Recognition of a Micrococcaceae antitoxin domain by an antibody Fv

The target was an antitoxin Xre/MbcA/ParS toxin-binding domain-containing protein from Micrococcaceae: MEDPEPVMRQLVRIFIDDDTYCPGFQFLAGGQLEPTVVDLFHQAMELKIPHNYFTVWMITPSRELGGARPVDVLTESRAPLRRALEALGRAVGAN

The starting binder was an antibody Fv: VH: QVQLVQSGAEVKKPGSSVKVSCKASGGSIRLSIISWVRQAPGQGLEWMGGIIVFLDSANYAQKFQGRVTITADESTSTAYMELSSLRSEDTAVYYCARILLPDDFTFPFDIWGQGTMVTVSS VL: DIQMTQSPSTLSASVGDRVTITCRASQSGSTSRAWYQQKPGKAPKLLIYKAKTLQSGVPSRFSGSGSGTEFTLTISSLQPDDFATYYCQQSTLTYSTFGGGTKVEIK

All structures and binding effects described here were computed, and none was measured. Residues are numbered sequentially along each chain, and the binder's are marked heavy-chain or light-chain.

The site on the target combined a strand ending at Ile16, the acidic loop after it, and helices bearing Tyr53, Val56 and Leu88. Heavy-chain Phe54 and Leu55 covered these helical residues, while heavy-chain Asp56 formed a salt bridge with target Arg63. Light-chain Ser32, Arg33 and Lys50 gathered around target Asp17. Each mutant was made from, and compared with, the best design so far, called the working design.

Mutant 1. Once light-chain p.Leu93Lys was introduced, the Fv was predicted to bind more loosely. This CDR-L3 leucine had rested against target Val56, and with lysine no reliable binding pose emerged. A charged group was probably a poor partner for that nonpolar surface.

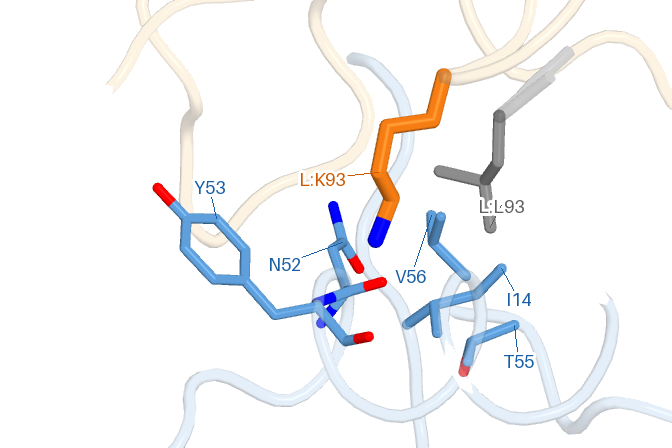
Light-chain p.Leu93Lys is overlaid on the earlier pose near target Thr55 and Val56, with the old side chain gray, the new one orange and target residues blue. Here and below, any dashes link polar atoms that lie close in one sampled model; the text counts only contacts that most of the models share.

Mutant 2. Owing to light-chain p.Ser32Tyr, the modelled complex weakened. The serine, in CDR-L1, had hydrogen-bonded to target Asp17, whereas the mutant could not be placed with confidence. Tyrosine also has a hydroxyl, but its ring may have held it too far out.

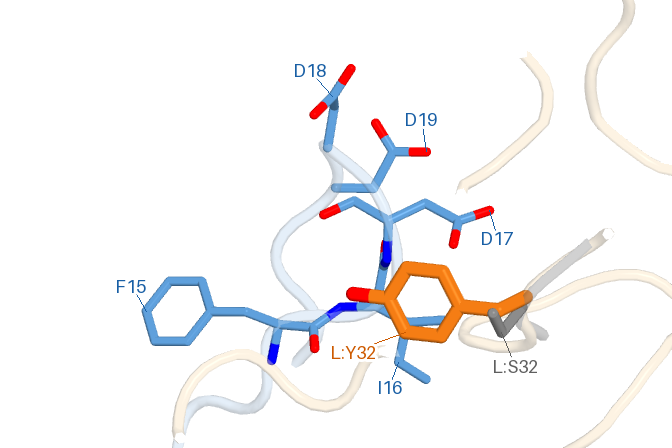
Light-chain p.Ser32Tyr is overlaid on the earlier pose near target Ile16, Asp17 and Asp18.

Mutant 3. The prediction for light-chain p.Arg33Tyr was that binding went down. This CDR-L1 arginine had bonded to target Asp17 through its backbone, and the mutant's pose was uncertain. Since tyrosine offers the same backbone groups, that contact alone did not explain the loss.

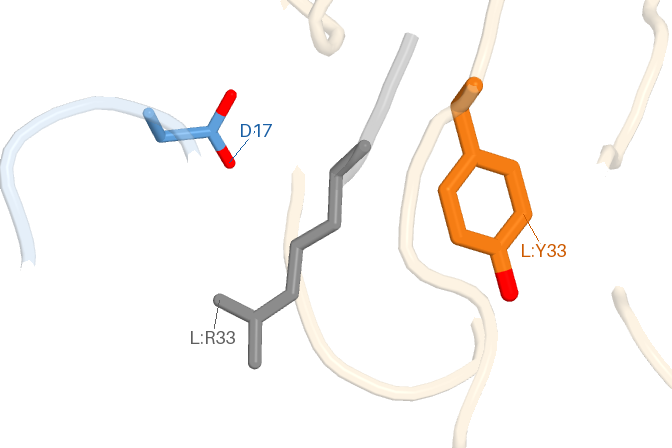
Light-chain p.Arg33Tyr is shown with target Asp17.

Mutant 4. Versus the working design, light-chain p.Lys50Asn was predicted to bind worse. The CDR-L2 lysine had lain against target Asp17, and asparagine gave no dependable arrangement. Both reach and positive charge plausibly mattered beside the acidic loop.

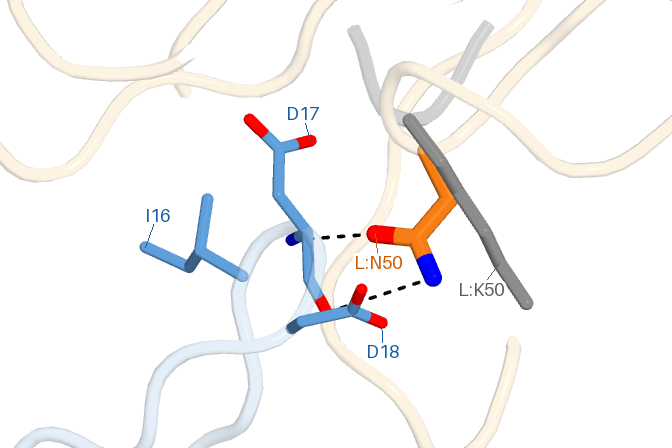
Light-chain p.Lys50Asn is shown with target Ile16, Asp17 and Asp18.

Mutant 5. According to the prediction, light-chain p.Ser32Gly made the binder worse at holding the target. Glycine removed the hydroxyl that had bonded to target Asp17, and the pose became doubtful. Excess bulk therefore seemed not to be the only hazard at this position.

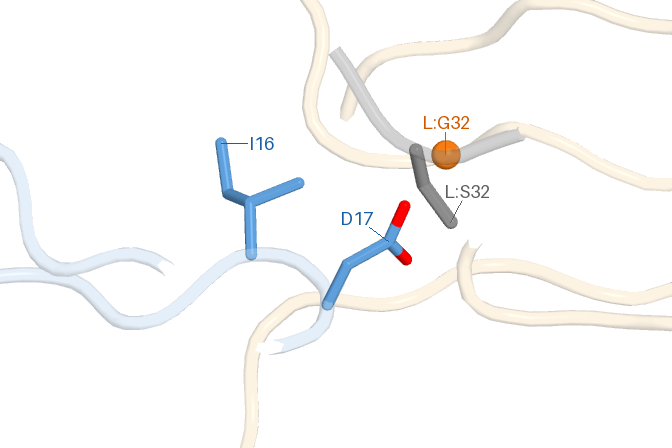
Light-chain p.Ser32Gly is overlaid on the earlier pose near target Ile16 and Asp17.

Mutant 6. For light-chain p.Ser32Asn, the computed strength of binding shrank. Asparagine could in principle donate a hydrogen bond to target Asp17, yet no convincing complex formed. Together, the three replacements suggested that serine's small size and hydroxyl geometry both counted.

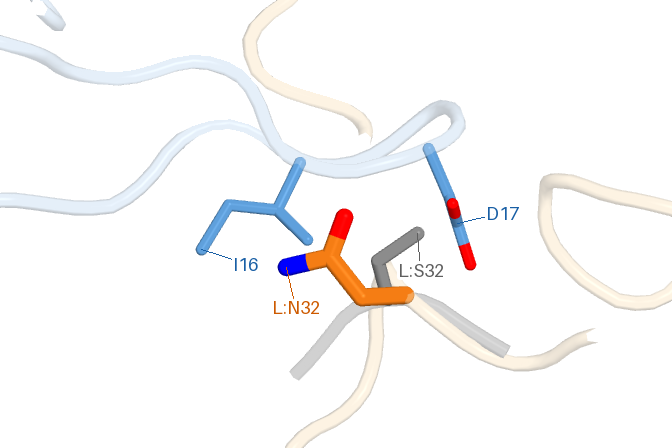
Light-chain p.Ser32Asn is overlaid on the earlier pose near target Ile16 and Asp17.

Mutant 7. Once heavy-chain p.Asp103Phe was combined with light-chain p.Ser30Leu and p.Arg33Asn, the Fv was predicted to bind more loosely. The aspartate, in CDR-H3, had grazed target Pro50 and Asn52, the serine had met target Tyr21, and the arginine had bonded to target Asp17. The new pose was unreliable, and no single change could be blamed.

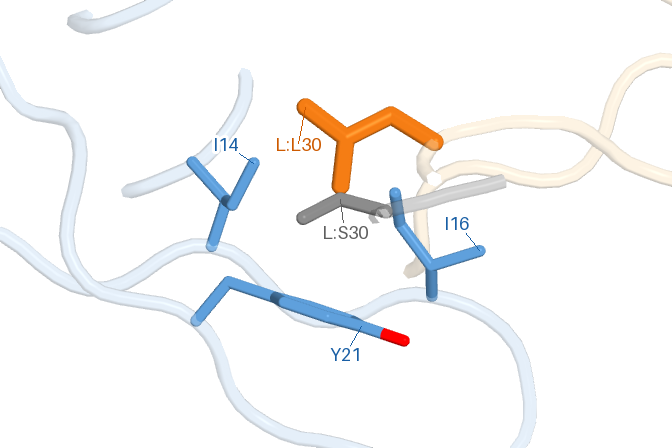
Light-chain p.Ser30Leu is shown with target Ile14, Ile16 and Tyr21.

Mutant 8. Owing to heavy-chain p.Arg30Lys and p.Leu101Tyr together with light-chain p.Ala51Tyr, the modelled complex weakened. The arginine had leaned on target Ala91, the leucine had engaged target Tyr53 by packing and a backbone hydrogen bond, and the alanine had brushed target Asp17. The mutant's contacts were uncertain, and the three effects could not be separated.

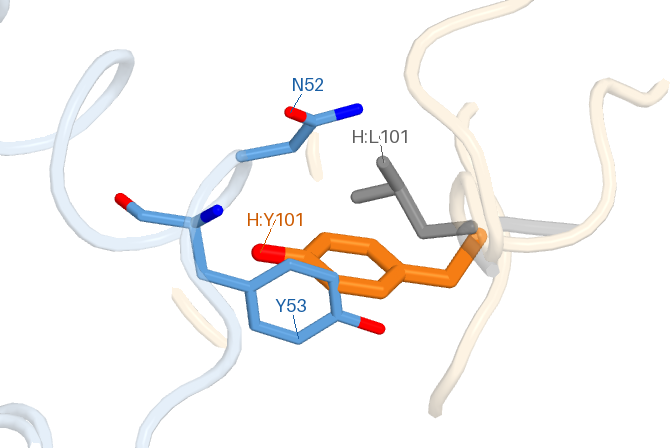
Heavy-chain p.Leu101Tyr is overlaid on the earlier pose near target Asn52 and Tyr53.

Mutant 9. The prediction for heavy-chain p.Asp103Thr and p.Asp104Asn with light-chain p.Lys50Met was that binding stayed about flat. Where both aspartates had made only marginal contact, the threonine's backbone bonded to target Asn52 and the asparagine lay against target Phe15. Methionine kept the contact with target Asp17. Light-chain Lys52 gained a salt bridge to target Asp18, perhaps offsetting the lost lysine. Added contacts brought no clear advantage, so the starting Fv remained the working design.

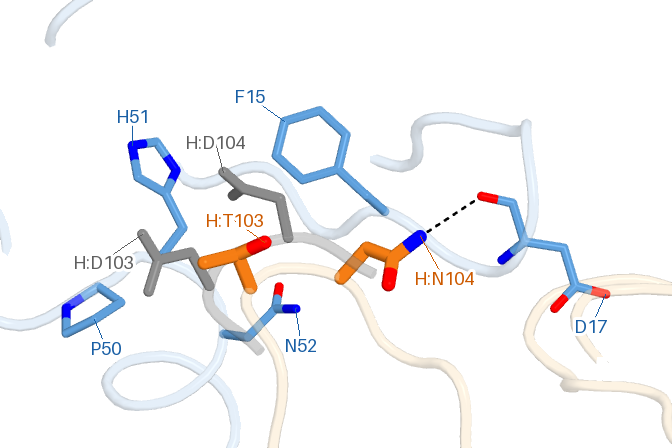
Heavy-chain p.Asp103Thr and p.Asp104Asn are shown with target Phe15, Pro50 and Asn52.

Mutant 10. Versus the working design, heavy-chain p.Asp103Glu was predicted to bind better. Aspartate had only skimmed target Pro50 and Asn52, whereas glutamate packed against the former and bonded to the latter through its own backbone. One extra methylene apparently improved the fit without altering the charge. The change was carried forward.

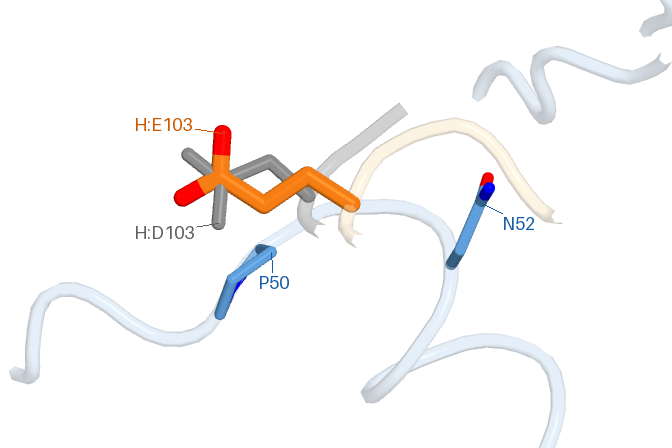
Heavy-chain p.Asp103Glu is shown with target Pro50 and Asn52.

Mutant 11. According to the prediction, heavy-chain p.Phe105Tyr made the binder worse at holding the target. This CDR-H3 phenylalanine had paired backbone to backbone with target Phe15 and set its ring among target Ile16, Asn52 and Val56. Tyrosine yielded no trustworthy pose, possibly because a hydroxyl is costly to bury without a partner.

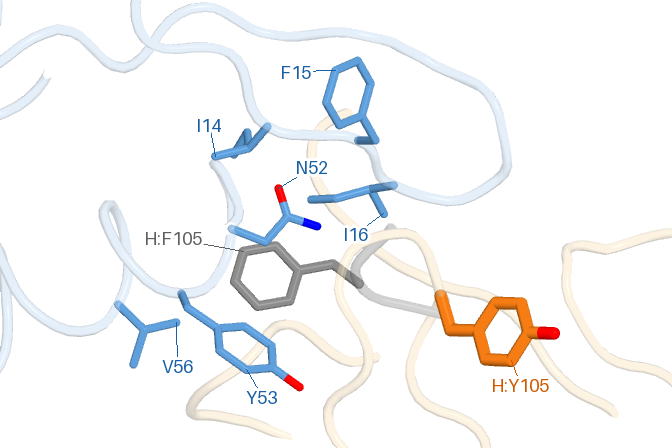
Heavy-chain p.Phe105Tyr is overlaid on the earlier pose near target Phe15, Ile16, Asn52 and Val56.

Mutant 12. For light-chain p.Leu93Asn, the computed strength of binding shrank. Leucine had made only glancing contact with target Thr55, Val56 and Ile59 in the working design, yet its replacement left the pose unresolved. As with lysine, a polar side chain seemed ill suited to this largely nonpolar helix face.

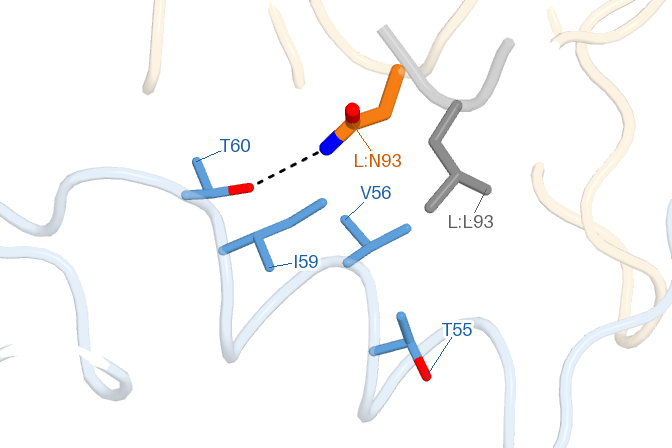
Light-chain p.Leu93Asn is shown with target Thr55, Val56 and Ile59.

Mutant 13. Once heavy-chain p.Glu103Trp was introduced, the Fv was expected to bind more loosely. Glutamate's contacts with target Pro50 and Asn52 gave way to an uncertain arrangement. A large, rigid ring may have fitted poorly at the start of the target helix, and glutamate was retained.

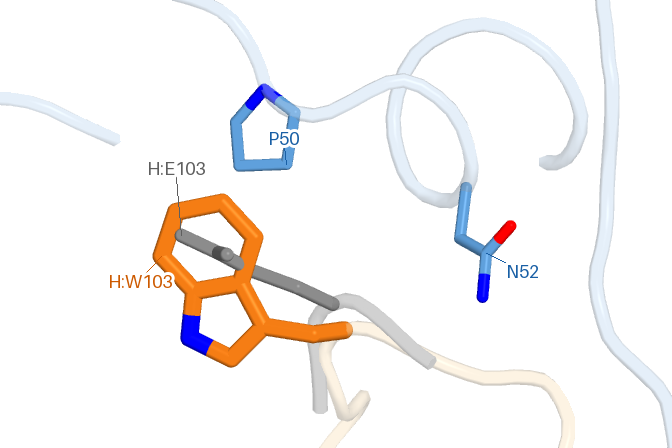
Heavy-chain p.Glu103Trp is shown with target Pro50 and Asn52.

Mutant 14. Owing to heavy-chain p.Asp104Pro, the modelled complex strengthened greatly. Aspartate had hovered near target Phe15, Ile16, Asp17 and Asn52, whereas proline settled against Phe15. Heavy-chain Glu103 shifted its packing from target Pro50 to Phe15 and bonded to the backbone of target Asn52. Heavy-chain Leu31 replaced heavy-chain Leu101 in packing against target Tyr53, and light-chain Arg33 lost its bond to target Asp17. Proline may have stiffened CDR-H3 in a useful shape while removing a negative charge near the acidic loop. It joined the working design.

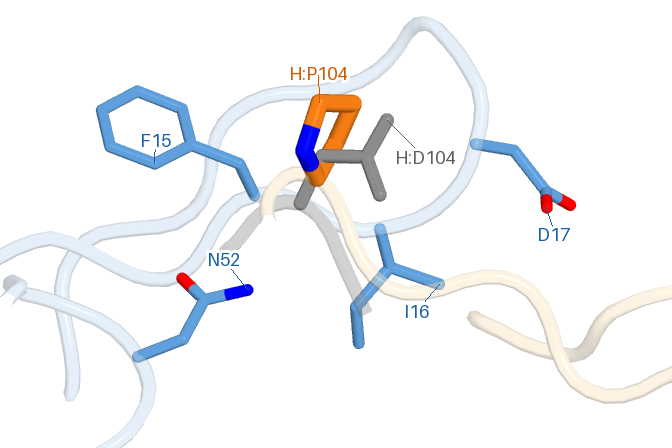
Heavy-chain p.Asp104Pro is shown with target Phe15, Ile16, Asp17 and Asn52.

Mutant 15. The prediction for heavy-chain p.Phe105Tyr, now beside the proline, was that binding went down. Phenylalanine had paired with the backbones of target Phe15 and Asp17 and contacted target Asn52, Tyr53 and Val56. Tyrosine kept only the Asp17 bond and the Asn52 contact, and fresh packing by heavy-chain Ile52, Leu101 and Glu103 did not compensate. Again the site appeared to disfavor the hydroxyl.

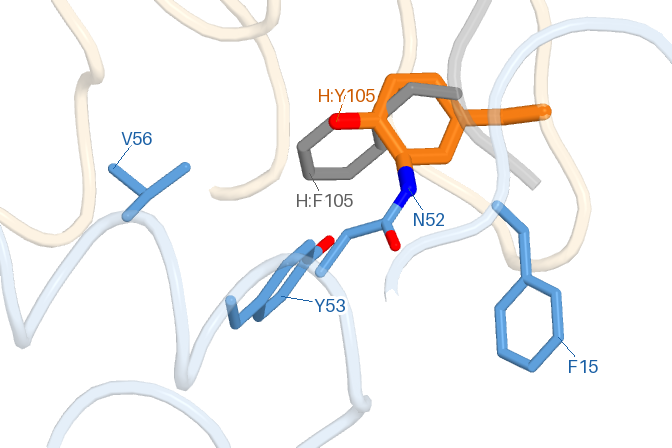
Heavy-chain p.Phe105Tyr is shown with target Phe15, Asn52, Tyr53 and Val56.

Mutant 16. Versus the working design, heavy-chain p.Pro102Asp with light-chain p.Ser30Trp and p.Thr92Gly was predicted to bind far better. The CDR-L1 serine had packed only against target Tyr21, but tryptophan spread across target Ile14, Ile16, Tyr21, Pro23, Thr55 and Ile59, a mostly nonpolar patch spanning strands and helix. Heavy-chain Phe105 also reached target Ile14. The old proline and threonine and the new glycine made no lasting contact, and the aspartate merely brushed target Tyr53. Burial of the indole was a plausible explanation, but no mutant isolated it. All three changes were kept.

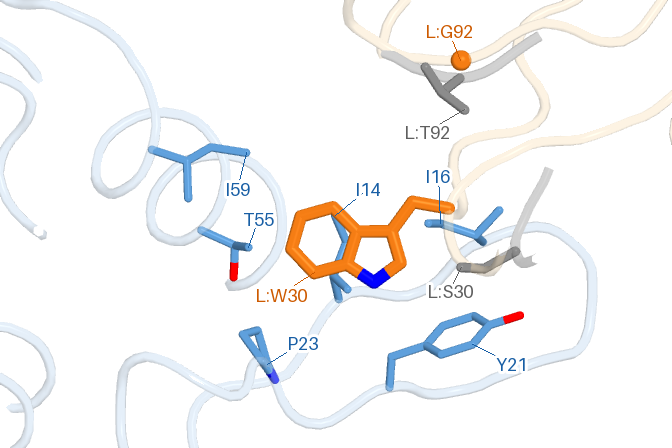
Light-chain p.Ser30Trp and p.Thr92Gly are shown near target Ile14, Ile16, Tyr21 and Ile59, with the old binder overlaid on the new pose.

Mutant 17. According to the prediction, light-chain p.Leu93Gly made the binder far worse at holding the target. Leucine had covered target Val56, whereas glycine made no persistent contact. Heavy-chain Leu55 also lost its hold on that valine, and other heavy-chain contacts rearranged. Like lysine and asparagine, glycine pointed to a need for nonpolar bulk here, and leucine stayed.

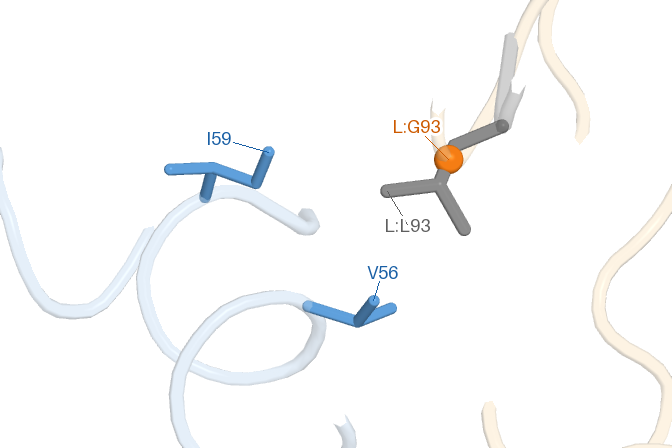
Light-chain p.Leu93Gly is shown with target Val56 and Ile59.

The best design overall was mutant 16, carrying heavy-chain p.Pro102Asp, p.Asp103Glu and p.Asp104Pro with light-chain p.Ser30Trp and p.Thr92Gly. Its interface was modelled with confidence, and it was predicted to bind far better than the starting Fv.

Its sequence was: VH: QVQLVQSGAEVKKPGSSVKVSCKASGGSIRLSIISWVRQAPGQGLEWMGGIIVFLDSANYAQKFQGRVTITADESTSTAYMELSSLRSEDTAVYYCARILLDEPFTFPFDIWGQGTMVTVSS VL: DIQMTQSPSTLSASVGDRVTITCRASQSGWTSRAWYQQKPGKAPKLLIYKAKTLQSGVPSRFSGSGSGTEFTLTISSLQPDDFATYYCQQSGLTYSTFGGGTKVEIK

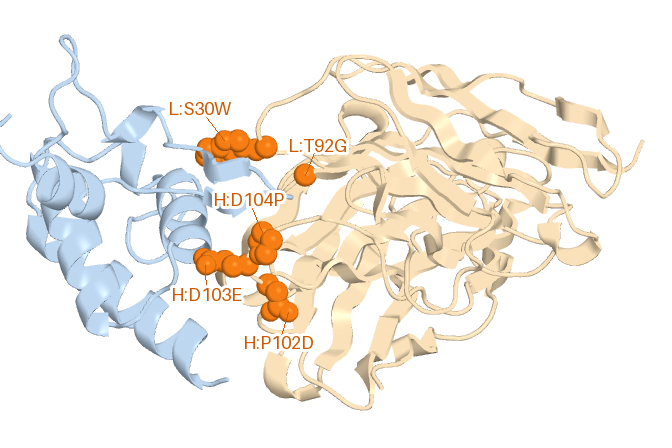
The whole final complex is shown with the target pale blue, the binder pale orange and the side chains that differ from the start as orange spheres.

The predictions favored a CDR-H3 fitted between the target's strand and helix. This meant glutamate at heavy-chain 103, bonding to the backbones of target His51 and Asn52, proline at 104 against target Phe15, and phenylalanine at 105, pairing with the strand while its ring met the helix. In the light chain they favored a small hydroxyl at 32 and lysine at 50 for the acidic loop, leucine at 93 over target Val56, and, within a joint change, tryptophan at 30. Heavy-chain Phe54, Leu55 and Asp56 supplied further packing and a salt bridge but were never varied. The predictions argued against tyrosine at heavy-chain 105 or light-chain 33, tryptophan at heavy-chain 103, asparagine at light-chain 50, every replacement tried for light-chain Ser32, and a polar or absent side chain at light-chain 93.